The target was a DUF465 domain-containing protein from Cellvibrionaceae. Its binding site consisted of two helical stretches and the acidic loop between them, and the binder was an antibody Fv made of VH and VL chains.

Target sequence: MTRPNHAFSASLKGTEQLREKLIGEITRFERQLDALKASDEPVDFSMMQTYKELIHSRRDMLAQLPASF

Starting Fv: VH: QVQLVQSGAEVKKPGSSVKVSCKASGGTFIDLSASWVRQAPGQGLEYLGWILTDDGVAKYNEKFKGRVTITADKSTSTAYMELSSLRSEDTAVYYCARKLRDLGRRGYTYEYWGQGTMVTVSS VL: DVVMTQSPLSLPVTLGQPASISCRSSQSVVDSDGDNWLYWFQQRPGQSPRRLIYKASNRASGVPDRFSGSGSGTDFTLKISRVEAEDVGVYYCMQGFGIVGTFGQGTKLEIK

Predicted starting complex, target first:
């Protein structure tokens, strides 16, 4: 029997790094979207929609990751 | 307080490229977006594209796709527009317009315009 | 492609009199919440453009109350209740609903 633990641990570390990156991106995108909305002069519709799409995409990726420990 | 300063005028030959810069300075702000608009002599305004400056996501007018690239450098608060394969009809003033959340002005988001950069394409 | 069509393209006006500029879009610029993503810009001679009106009818910061916008869907109007000498310039409508904005041809306002 080969020892899968090293390859498994590297895979789990890679997954957790991706999870942290995605959460950080969502947090940043939400902050930017809130700033675009917090305007005396509302920003273009397409810029807000782009952030909404970026957030949605990252949330979908998070939902597809293996369960975290 | 917050100002946008664009790079200086350029004279280019057909087939070359130009890269125009747009630096935001003079205050404390959150950088949100940069848009690029041009105006040929005696003509109206034409939208090139925009970038979400903190994230690097850009969108372009399809008329210019493949020739225009918009980028941003967060560390210097500078947006860039590069236009390649220049033609004489690309002779225009190029404006940047940026949205910044100005922390020195109630923390609201405002639109600022650069002074324009004349790009002349001639043989 | 959303095409923006302005009329008139040239608008000579007597000082103190009203002015009206029409803008028509080839497609609706209204979102599902009922907001009209229509802007008006002013460009004075030798200057960068300046946003006057956002979402069809809202004045941008610092814009005098003699400027007003109206309309919905595809038909929009900019009005100046009393034209002043500083209002000379070119006025552009722009849609902000598409992937990128598109401008009308511009209306040159002159004092006659």
């Amino acid at each position: 029997m080969t020892r899968p633990n090293h390859a498994f641990s590297a895979s789990l570390k890679g997954t957790e790094q991706l999870r942290e990156k995605l959460i950080g991106e969502i947090t940043r995108f939400e902050r930017q979207l809130d700033a675009l909305k917090a305007s005396d002069e509302p920003v273009d519709f397409s810029m807000m929609q782009t952030y909404k799409e970026l957030i949605h995409s990252r949330r979908d990726m998070l939902a597809q990751l293996p369960a975290s420990f | 307080q917050v100002q946008l300063v664009q790079s200086g005028a350029e004279v280019k030959k057909p087939g070359s490229s130009v890269k125009v810069s747009c630096k935001a300075s003079g205050g404390t702000f959150i950088d949100l977006s940069a848009s690029w608009v041009r105006q040929a002599p005696g003509q109206g305004l034409e939208y090139l594209g925009w970038i979400l400056t903190d994230d690097g996501v850009a969108k372009y007018n399809e008329k210019f796709k493949g020739r225009v690239t918009i980028t941003a450098d967060k560390s210097t608060s500078t947006a860039y527009m590069e236009l390649s394969s220049l033609r004489s009809e690309d002779t225009a003033v190029y404006y940047c317009a940026r949205k910044l959340r100005d922390l020195g002005r109630r923390g609201y988001t405002y639109e600022y315009w650069g002074q324009g950069t004349m790009v002349t394409v001639s043989s | 492609d959303v095409v923006m069509t302005q009329s008139p393209l040239s608008l000579p006006v007597t000082l103190g009199q009203p002015a009206s500029i029409s803008c028509r879009s080839s497609q609706s610029v209204v979102d599902s919440d009922g907001d009209n993503w229509l802007y008006w810009f002013q460009q004075r001679p030798g200057q960068s453009p300046r946003r006057l009106i956002y979402k069809a009818s809202n004045r941008a910061s610092g814009v005098p109350d003699r400027f007003s916008g109206s309309g919905s869907g595809t038909d929009f109007t900019l009005k100046i209740s009393r034209v002043e000498a500083e209002d000379v310039g070119v006025y552009y409508c722009m849609q902000g609903f598409g992937i990128v904005g598109t401008f009308g041809q511009g209306t040159k306002l002159e004092i006659k």

Binder residues carry a VH or VL label and are numbered sequentially along each chain, not by an antibody scheme; unlabelled residues belong to the target. At the start, VH lay against both helices, around R28 to L36 and S46 to Y51, while VL met the loop around D40 to D44 and the neighbouring F45. Every structure and binding effect described here was predicted by computation, and none was measured. Each variant was compared with the best design so far, called the parent sequence.

## Variant 1: VL contacts with F45 and E41

Combining VH K59Y with VL D31L, VL S61N and VL F97M was predicted to impair binding severely. In the parent sequence, VL D31 and VL F97 both rested against F45, the backbone of VL S61 hydrogen-bonded to E41, and VH K59 grazed T50. The variant could not be placed reliably on the target, so no single edit could be blamed.

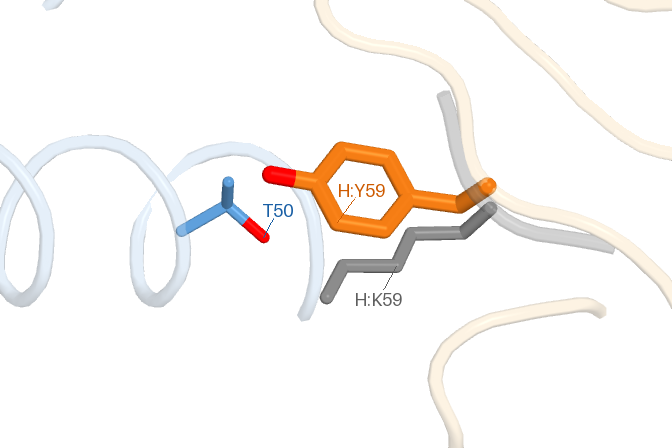
VH K59Y near T50, with the variant overlaid on the earlier pose; the old side chain is gray, the new one orange and the target blue. The close-ups each come from a single predicted structure, whose polar contacts are dashed; a bond that most other predictions lack is treated as absent in the text.

## Variant 2: Along the loop and second helix

With VH L52M, VL W37Y, VL Y54K and VL G96I, predicted affinity decreased sharply. VH L52 had contacted M47, T50 and Y51, and VL W37 had covered D44, F45 and M48. VL Y54 and VL G96 had hydrogen-bonded to the backbones of D40 and F45, respectively. No dependable pose emerged, perhaps because so much of the interface changed at once.

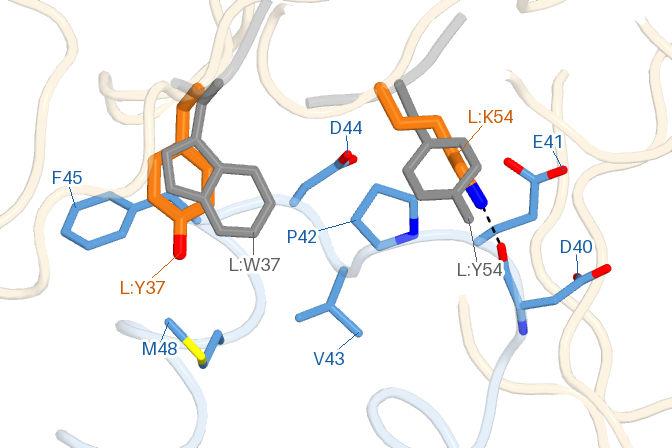
VL W37Y and VL Y54K beside the target's D40 to F45 stretch and M48.

## Variant 3: A ring beside M47

VH S33Y underperformed in silico. The small serine had sat directly against M47. A tyrosine ring may not fit in that space, although the new pose was too uncertain to confirm a clash.

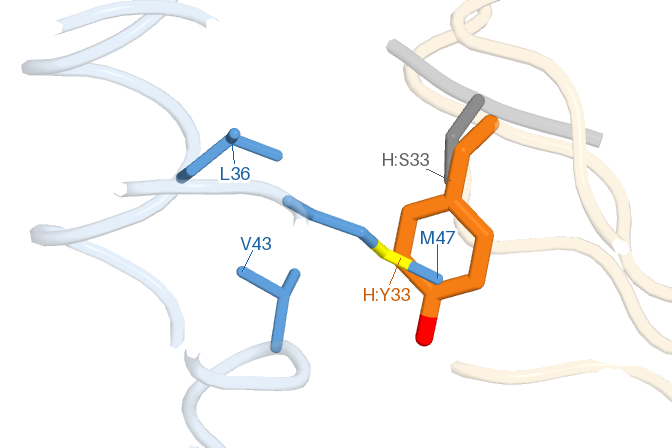
VH S33Y with target residues L36, V43 and M47.

## Variant 4: A hydroxyl in CDR-H1

VH F29Y left predicted affinity about the same. Neither ring made steady contact with the target, so the added hydroxyl had no evident partner there. The edit was not kept.

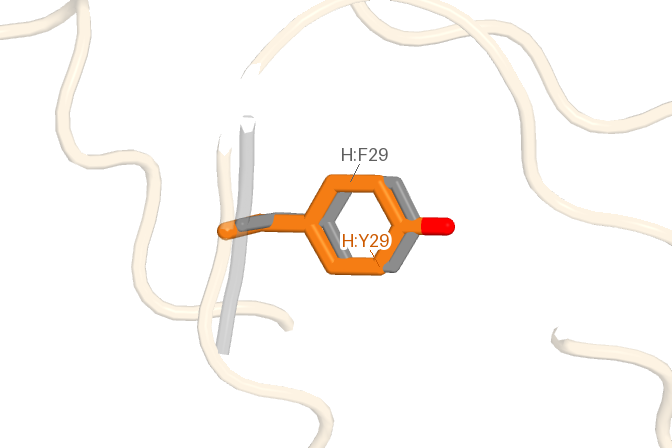
VH F29Y, with no target residue close enough to draw.

## Variant 5: Around S46 and P42

Together, VH W50V, VL K55M, VL S61H and VL I99S were predicted to diminish binding greatly. VH W50 had lain against S46 and M47, and VL K55 against P42. VL S61 and VL I99 had made backbone hydrogen bonds to E41 and S46, respectively. Losing the broad tryptophan surface was a plausible cause, but the edits were not separated and the pose was unresolved.

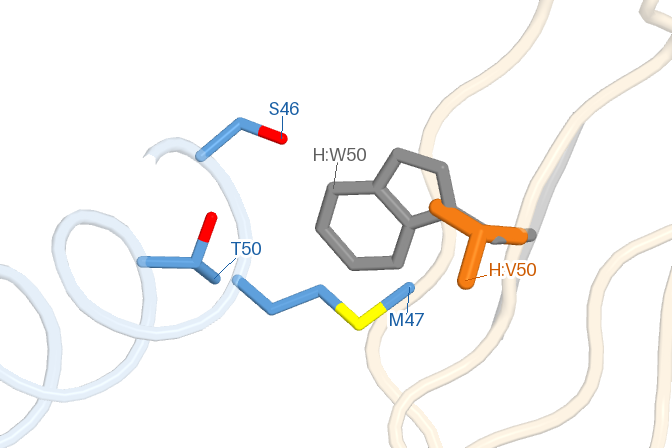
VH W50V near S46, M47 and T50, with the variant overlaid on the earlier pose.

## Variant 6: Polar replacements for VH aromatics

Predicted affinity was lower with VH W50N and VH Y110E. VH Y110 had only brushed D40, whereas VH W50 had supported S46 and M47. Both a smaller packing surface and a new negative charge near the acidic loop could have hurt, but there was no trustworthy pose to show either.

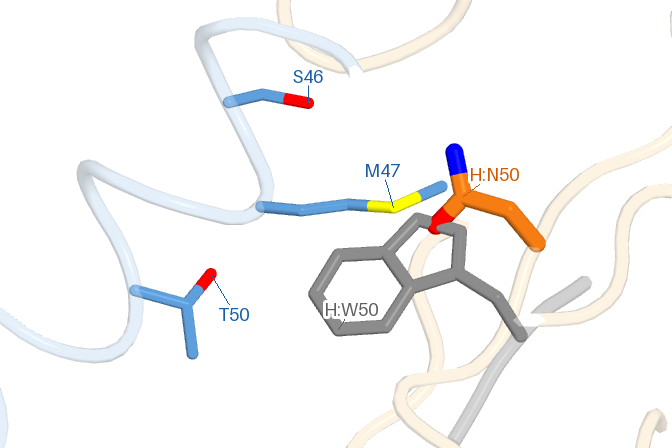
VH W50N with target residues S46, M47 and T50.

## Variant 7: Removing a hydroxyl in CDR-H3

VH Y110F performed much like the parent sequence in silico and was not retained. A faint contact with D40 became an equally faint one with E41, suggesting that the hydroxyl contributed little.

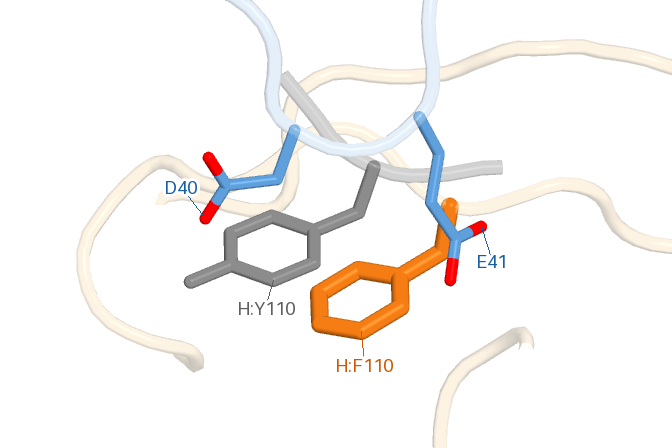
VH Y110F beside D40 and E41.

## Variant 8: Neighbouring CDR-H3 positions

The pair VH T109S and VH Y110R was predicted to improve binding. The serine lost some packing against S39 but preserved the hydrogen bonds to A35 and S39. The arginine replaced a marginal contact with a salt bridge to E41.

Charge complementarity was the likeliest explanation. It fitted the neutral result for phenylalanine at this position and the loss in the variant carrying glutamate, though arginine was never tested alone. Both edits entered the parent sequence.

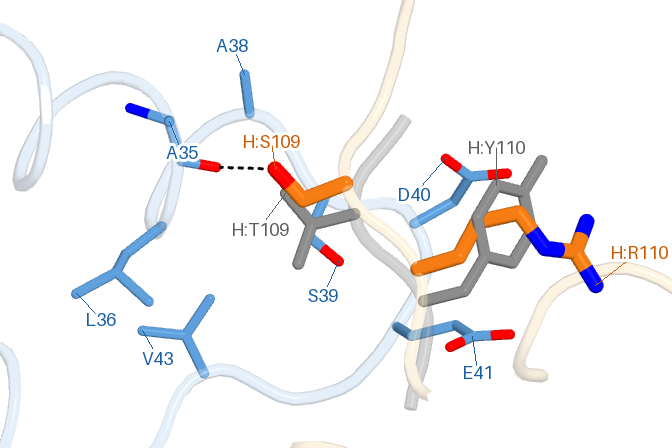
VH T109S and VH Y110R near A35, S39, D40 and E41.

## Variant 9: Light contacts at A35 and E41

VH R101F with VL A60N underperformed the new parent sequence in silico. The phenylalanine settled against A35, which the arginine had scarcely reached. The asparagine skimmed D40, E41 and P42, where alanine had skimmed only E41. These contacts did not explain the loss.

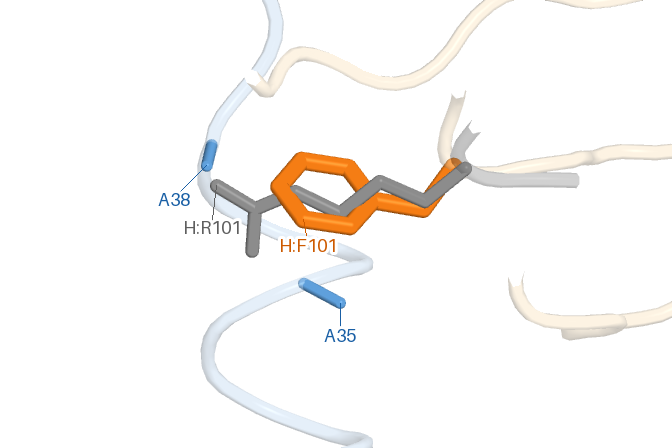
VH R101F beside A35 and A38.

## Variant 10: Polar contacts on both helices

Predicted affinity was essentially unchanged by VH S35T, VH D55T, VH S109R and VL G98N. VH T55 stayed against F29 and Y51 but gave up the aspartate's salt bridge to R28 and hydrogen bond to Y51. VH R109 leaned on S39 without the serine's hydrogen bonds, while the other edited positions kept their contacts. The lost polar interactions may have been dispensable, or offset within the combination. None of the edits was kept.

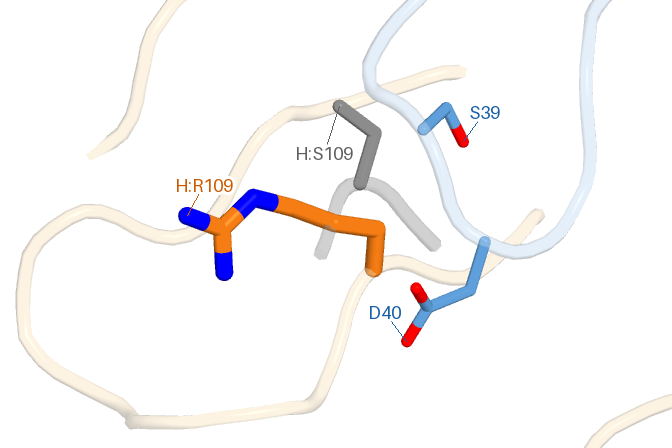
VH S109R near S39 and D40, with the old binder overlaid on the new pose.

## Variant 11: Nonpolar replacements in VH

VH T53V plus VH E111L made no appreciable difference to predicted binding. The first position had no steady target contact before or after. At the second, a backbone hydrogen bond to E41 gave way to packing, and VL R51 gained a salt bridge with E41. Contacts with Q32 and D40 were lost elsewhere, possibly cancelling any benefit, and the parent sequence stood.

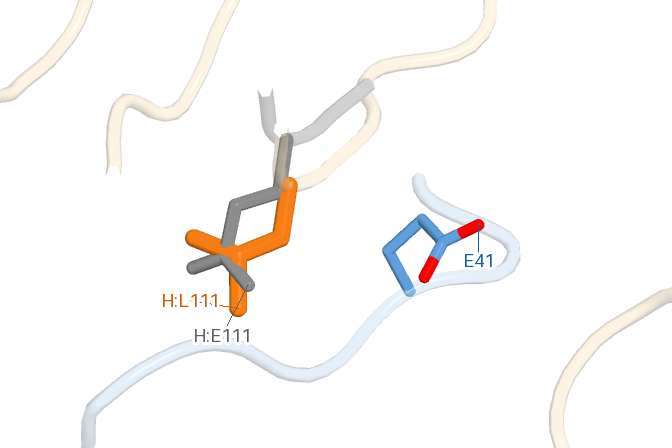
VH E111L next to E41.

## Variant 12: Both CDR3 loops

A variant carrying VH K99G, VH Y108K, VH E111L and VL F97L roughly matched the parent sequence in silico and was set aside. VH K108 spread across A38, S39 and D40, where tyrosine had met only D40. Meanwhile, VH G99 lost the lysine's faint contacts and VH L111 lost the backbone hydrogen bond to E41. VL L97 still contacted F45, hinting that this position did not require a ring.

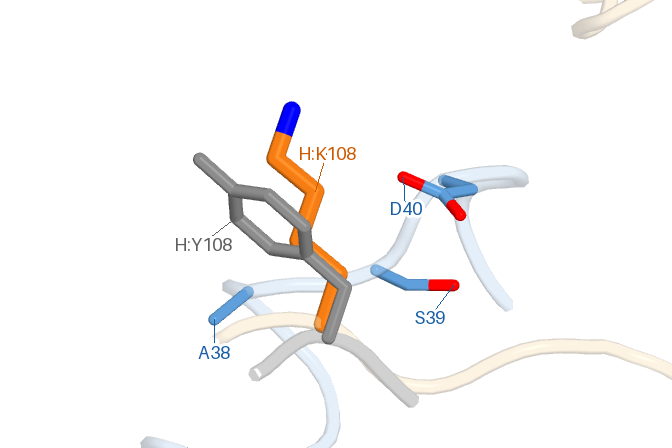
VH Y108K alongside A38, S39 and D40.

## Variant 13: A hydroxyl near F45

With VL F97Y alone, predicted affinity held steady. Tyrosine rested against F45 as phenylalanine had, and its hydroxyl apparently added nothing. The parent sequence kept phenylalanine.

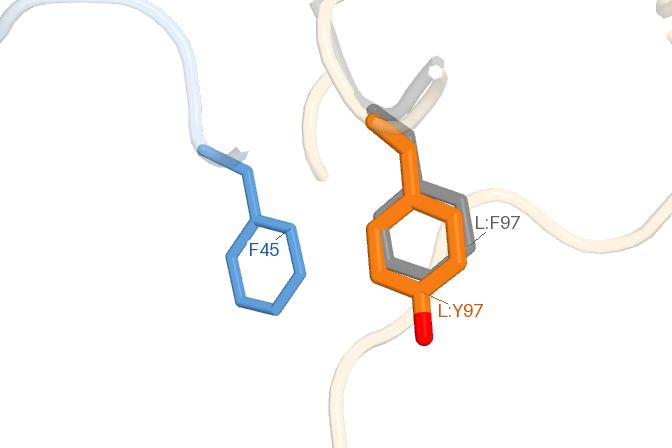
VL F97Y beside F45.

## Variant 14: Resizing hydrophobic side chains

The set VH L52V, VL W37V, VL S61Y and VL I99L was predicted to impair binding. VL W37 had spanned V43, D44, F45 and M48, but valine reached only F45. VH V52 exchanged T50 for Q32 and L36, while VH L32 lost its hold on A35 and L36. VL Y61 gained a backbone hydrogen bond to E41, and VL L99 kept the one to S46. Reduced hydrophobic coverage was a reasonable explanation, though no edit was isolated.

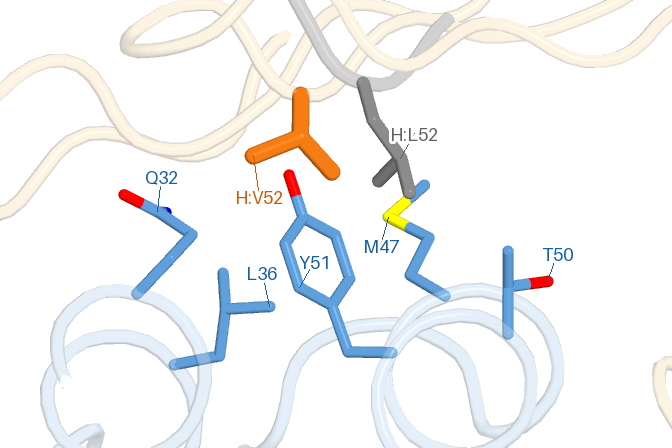
VH L52V among Q32, L36, M47, T50 and Y51.

## Variant 15: A glycine in CDR-L3

Predicted affinity increased with VL G96S. Serine preserved the glycine's backbone-to-backbone hydrogen bond with F45 and added contact with D44. Nearby, VL W37 reached P42 and VL R51 reached E41, although VH Y108 and VH E111 lost interactions with the loop. The small side chain probably filled unused space, and the edit was carried forward.

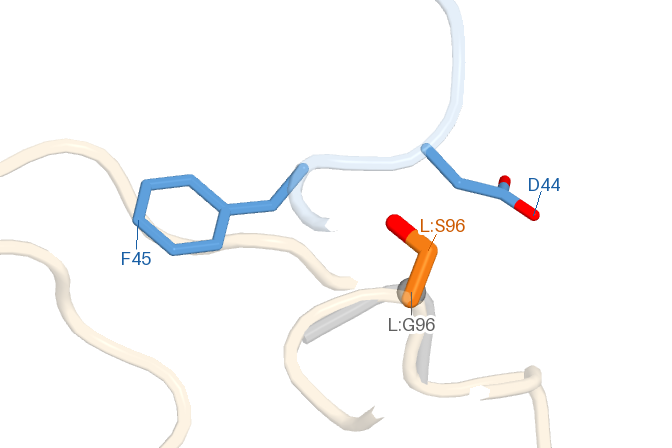
VL G96S with D44 and F45.

## Variant 16: Tyrosines around F45

Pairing VL W37Y with VL F97Y was predicted to diminish binding. VL Y37 retained F45 and M48 but lost the tryptophan's contacts with P42 and D44, while VL Y97 stayed against F45. Since VL F97Y alone had been neutral in the previous parent sequence, the smaller ring at VL position 37 was the likely cause.

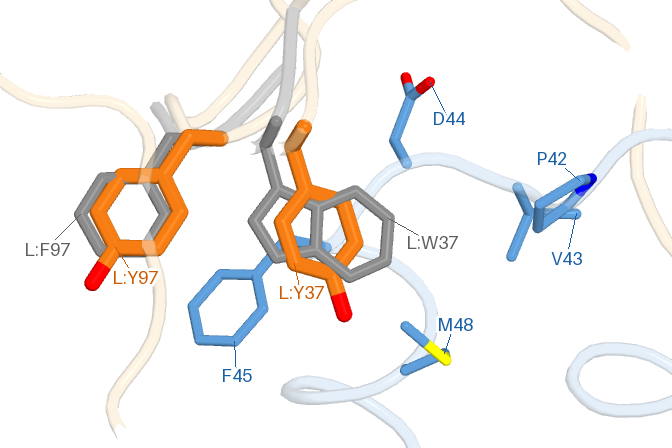
VL W37Y and VL F97Y near P42, D44, F45 and M48.

## Variant 17: Charged positions in both chains

The combination of VH D55V, VH R101N, VH E111G and VL D33E outperformed the parent sequence in silico. VH V55 gave up the salt bridge to R28 and the hydrogen bond to Y51, but extended its packing from F29 and Y51 to L54, a hydrophobic patch suited to valine. VH G111 removed a negative charge that had sat close to E41. VH N101 made firmer contact with A35, and VL E33, like the aspartate before it, had no steady partner.

Elsewhere, VH Y47 and VH W50 gained contact with D44, while some VL contacts with E41 and P42 disappeared. Better packing and less repulsion may both have helped, although earlier variants that removed either VH acid had been neutral. All four edits joined the parent sequence.

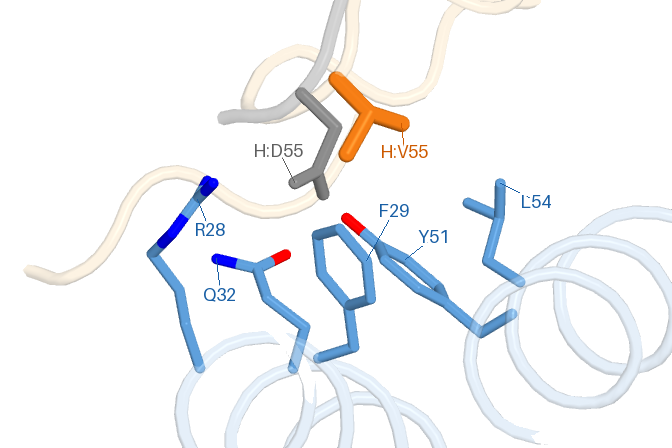
VH D55V among R28, F29, Q32, Y51 and L54.

## Variant 18: Around P42 and V43

Predicted affinity stayed about level with VH Y108V, VL Y39P, VL S96L and VL G98R. VL L96 traded the serine's hydrogen bond to the V43 backbone for wider packing across P42 to D44, keeping the backbone bond with F45. VL P39 still met P42, and the other two positions lost only glancing contacts. VH K99 also lost its hydrogen bond to P42. Gains and losses seemed to balance, and the edits were not adopted.

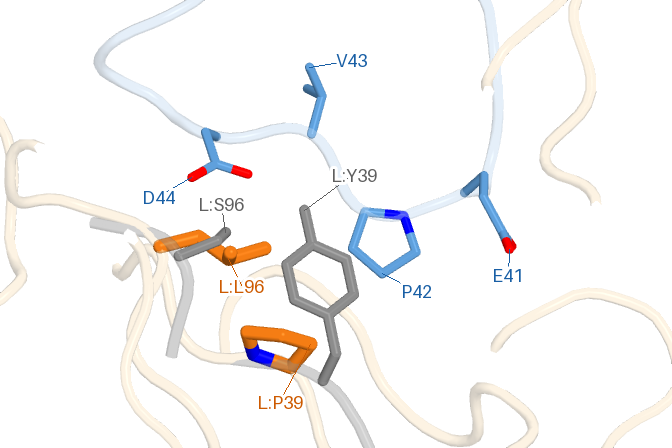
VL S96L and VL Y39P beside E41, P42, V43 and D44.

## The resulting design

Variant 17 was the best design overall, with far higher predicted affinity than the start. It carried VH D55V, VH R101N, VH T109S, VH Y110R, VH E111G, VL D33E and VL G96S.

Final Fv: VH: QVQLVQSGAEVKKPGSSVKVSCKASGGTFIDLSASWVRQAPGQGLEYLGWILTDVGVAKYNEKFKGRVTITADKSTSTAYMELSSLRSEDTAVYYCARKLNDLGRRGYSRGYWGQGTMVTVSS VL: DVVMTQSPLSLPVTLGQPASISCRSSQSVVDSEGDNWLYWFQQRPGQSPRRLIYKASNRASGVPDRFSGSGSGTDFTLKISRVEAEDVGVYYCMQSFGIVGTFGQGTKLEIK

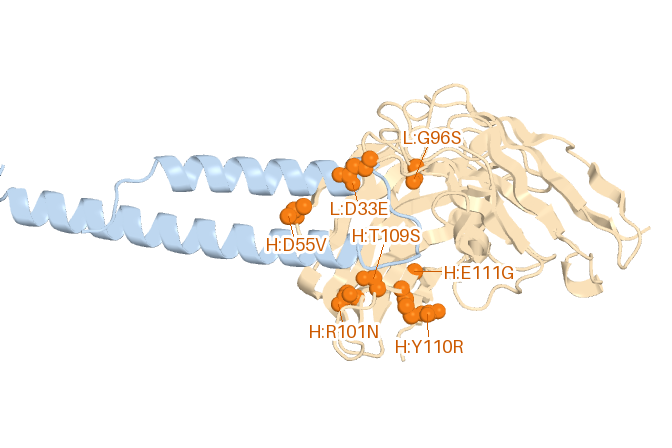
The final complex, with the target in pale blue, the binder in pale orange and side chains that differ from the start as orange spheres.

## What this target wants from a binder

The predictions favored large aromatic side chains where the loop meets the second helix: VL W37 across V43 to F45 and M48, and VH W50 against D44, S46 and M47. Every variant replacing either tryptophan underperformed in silico, though always alongside other edits. Aliphatic VH L52 and VH V55 continued this surface toward Y51, F29 and L54, while VL F97 appeared more tolerant of substitution.

Near the acidic loop, the predictions leaned toward positive or neutral residues, such as arginine at VH position 110 and glycine at VH position 111. In the final model, however, it was VL R51 that formed the salt bridges to D40 and E41. Small polar residues suited the target's exposed backbone, with VH S109 bonding to A35 and VL S96 to V43 and F45, although both could be replaced within combinations that were neutral overall.

The changes to avoid, by these predictions, were shrinking either tryptophan, putting a bulky ring at VH S33 beside M47 and, more tentatively, adding negative charge near D40 and E41.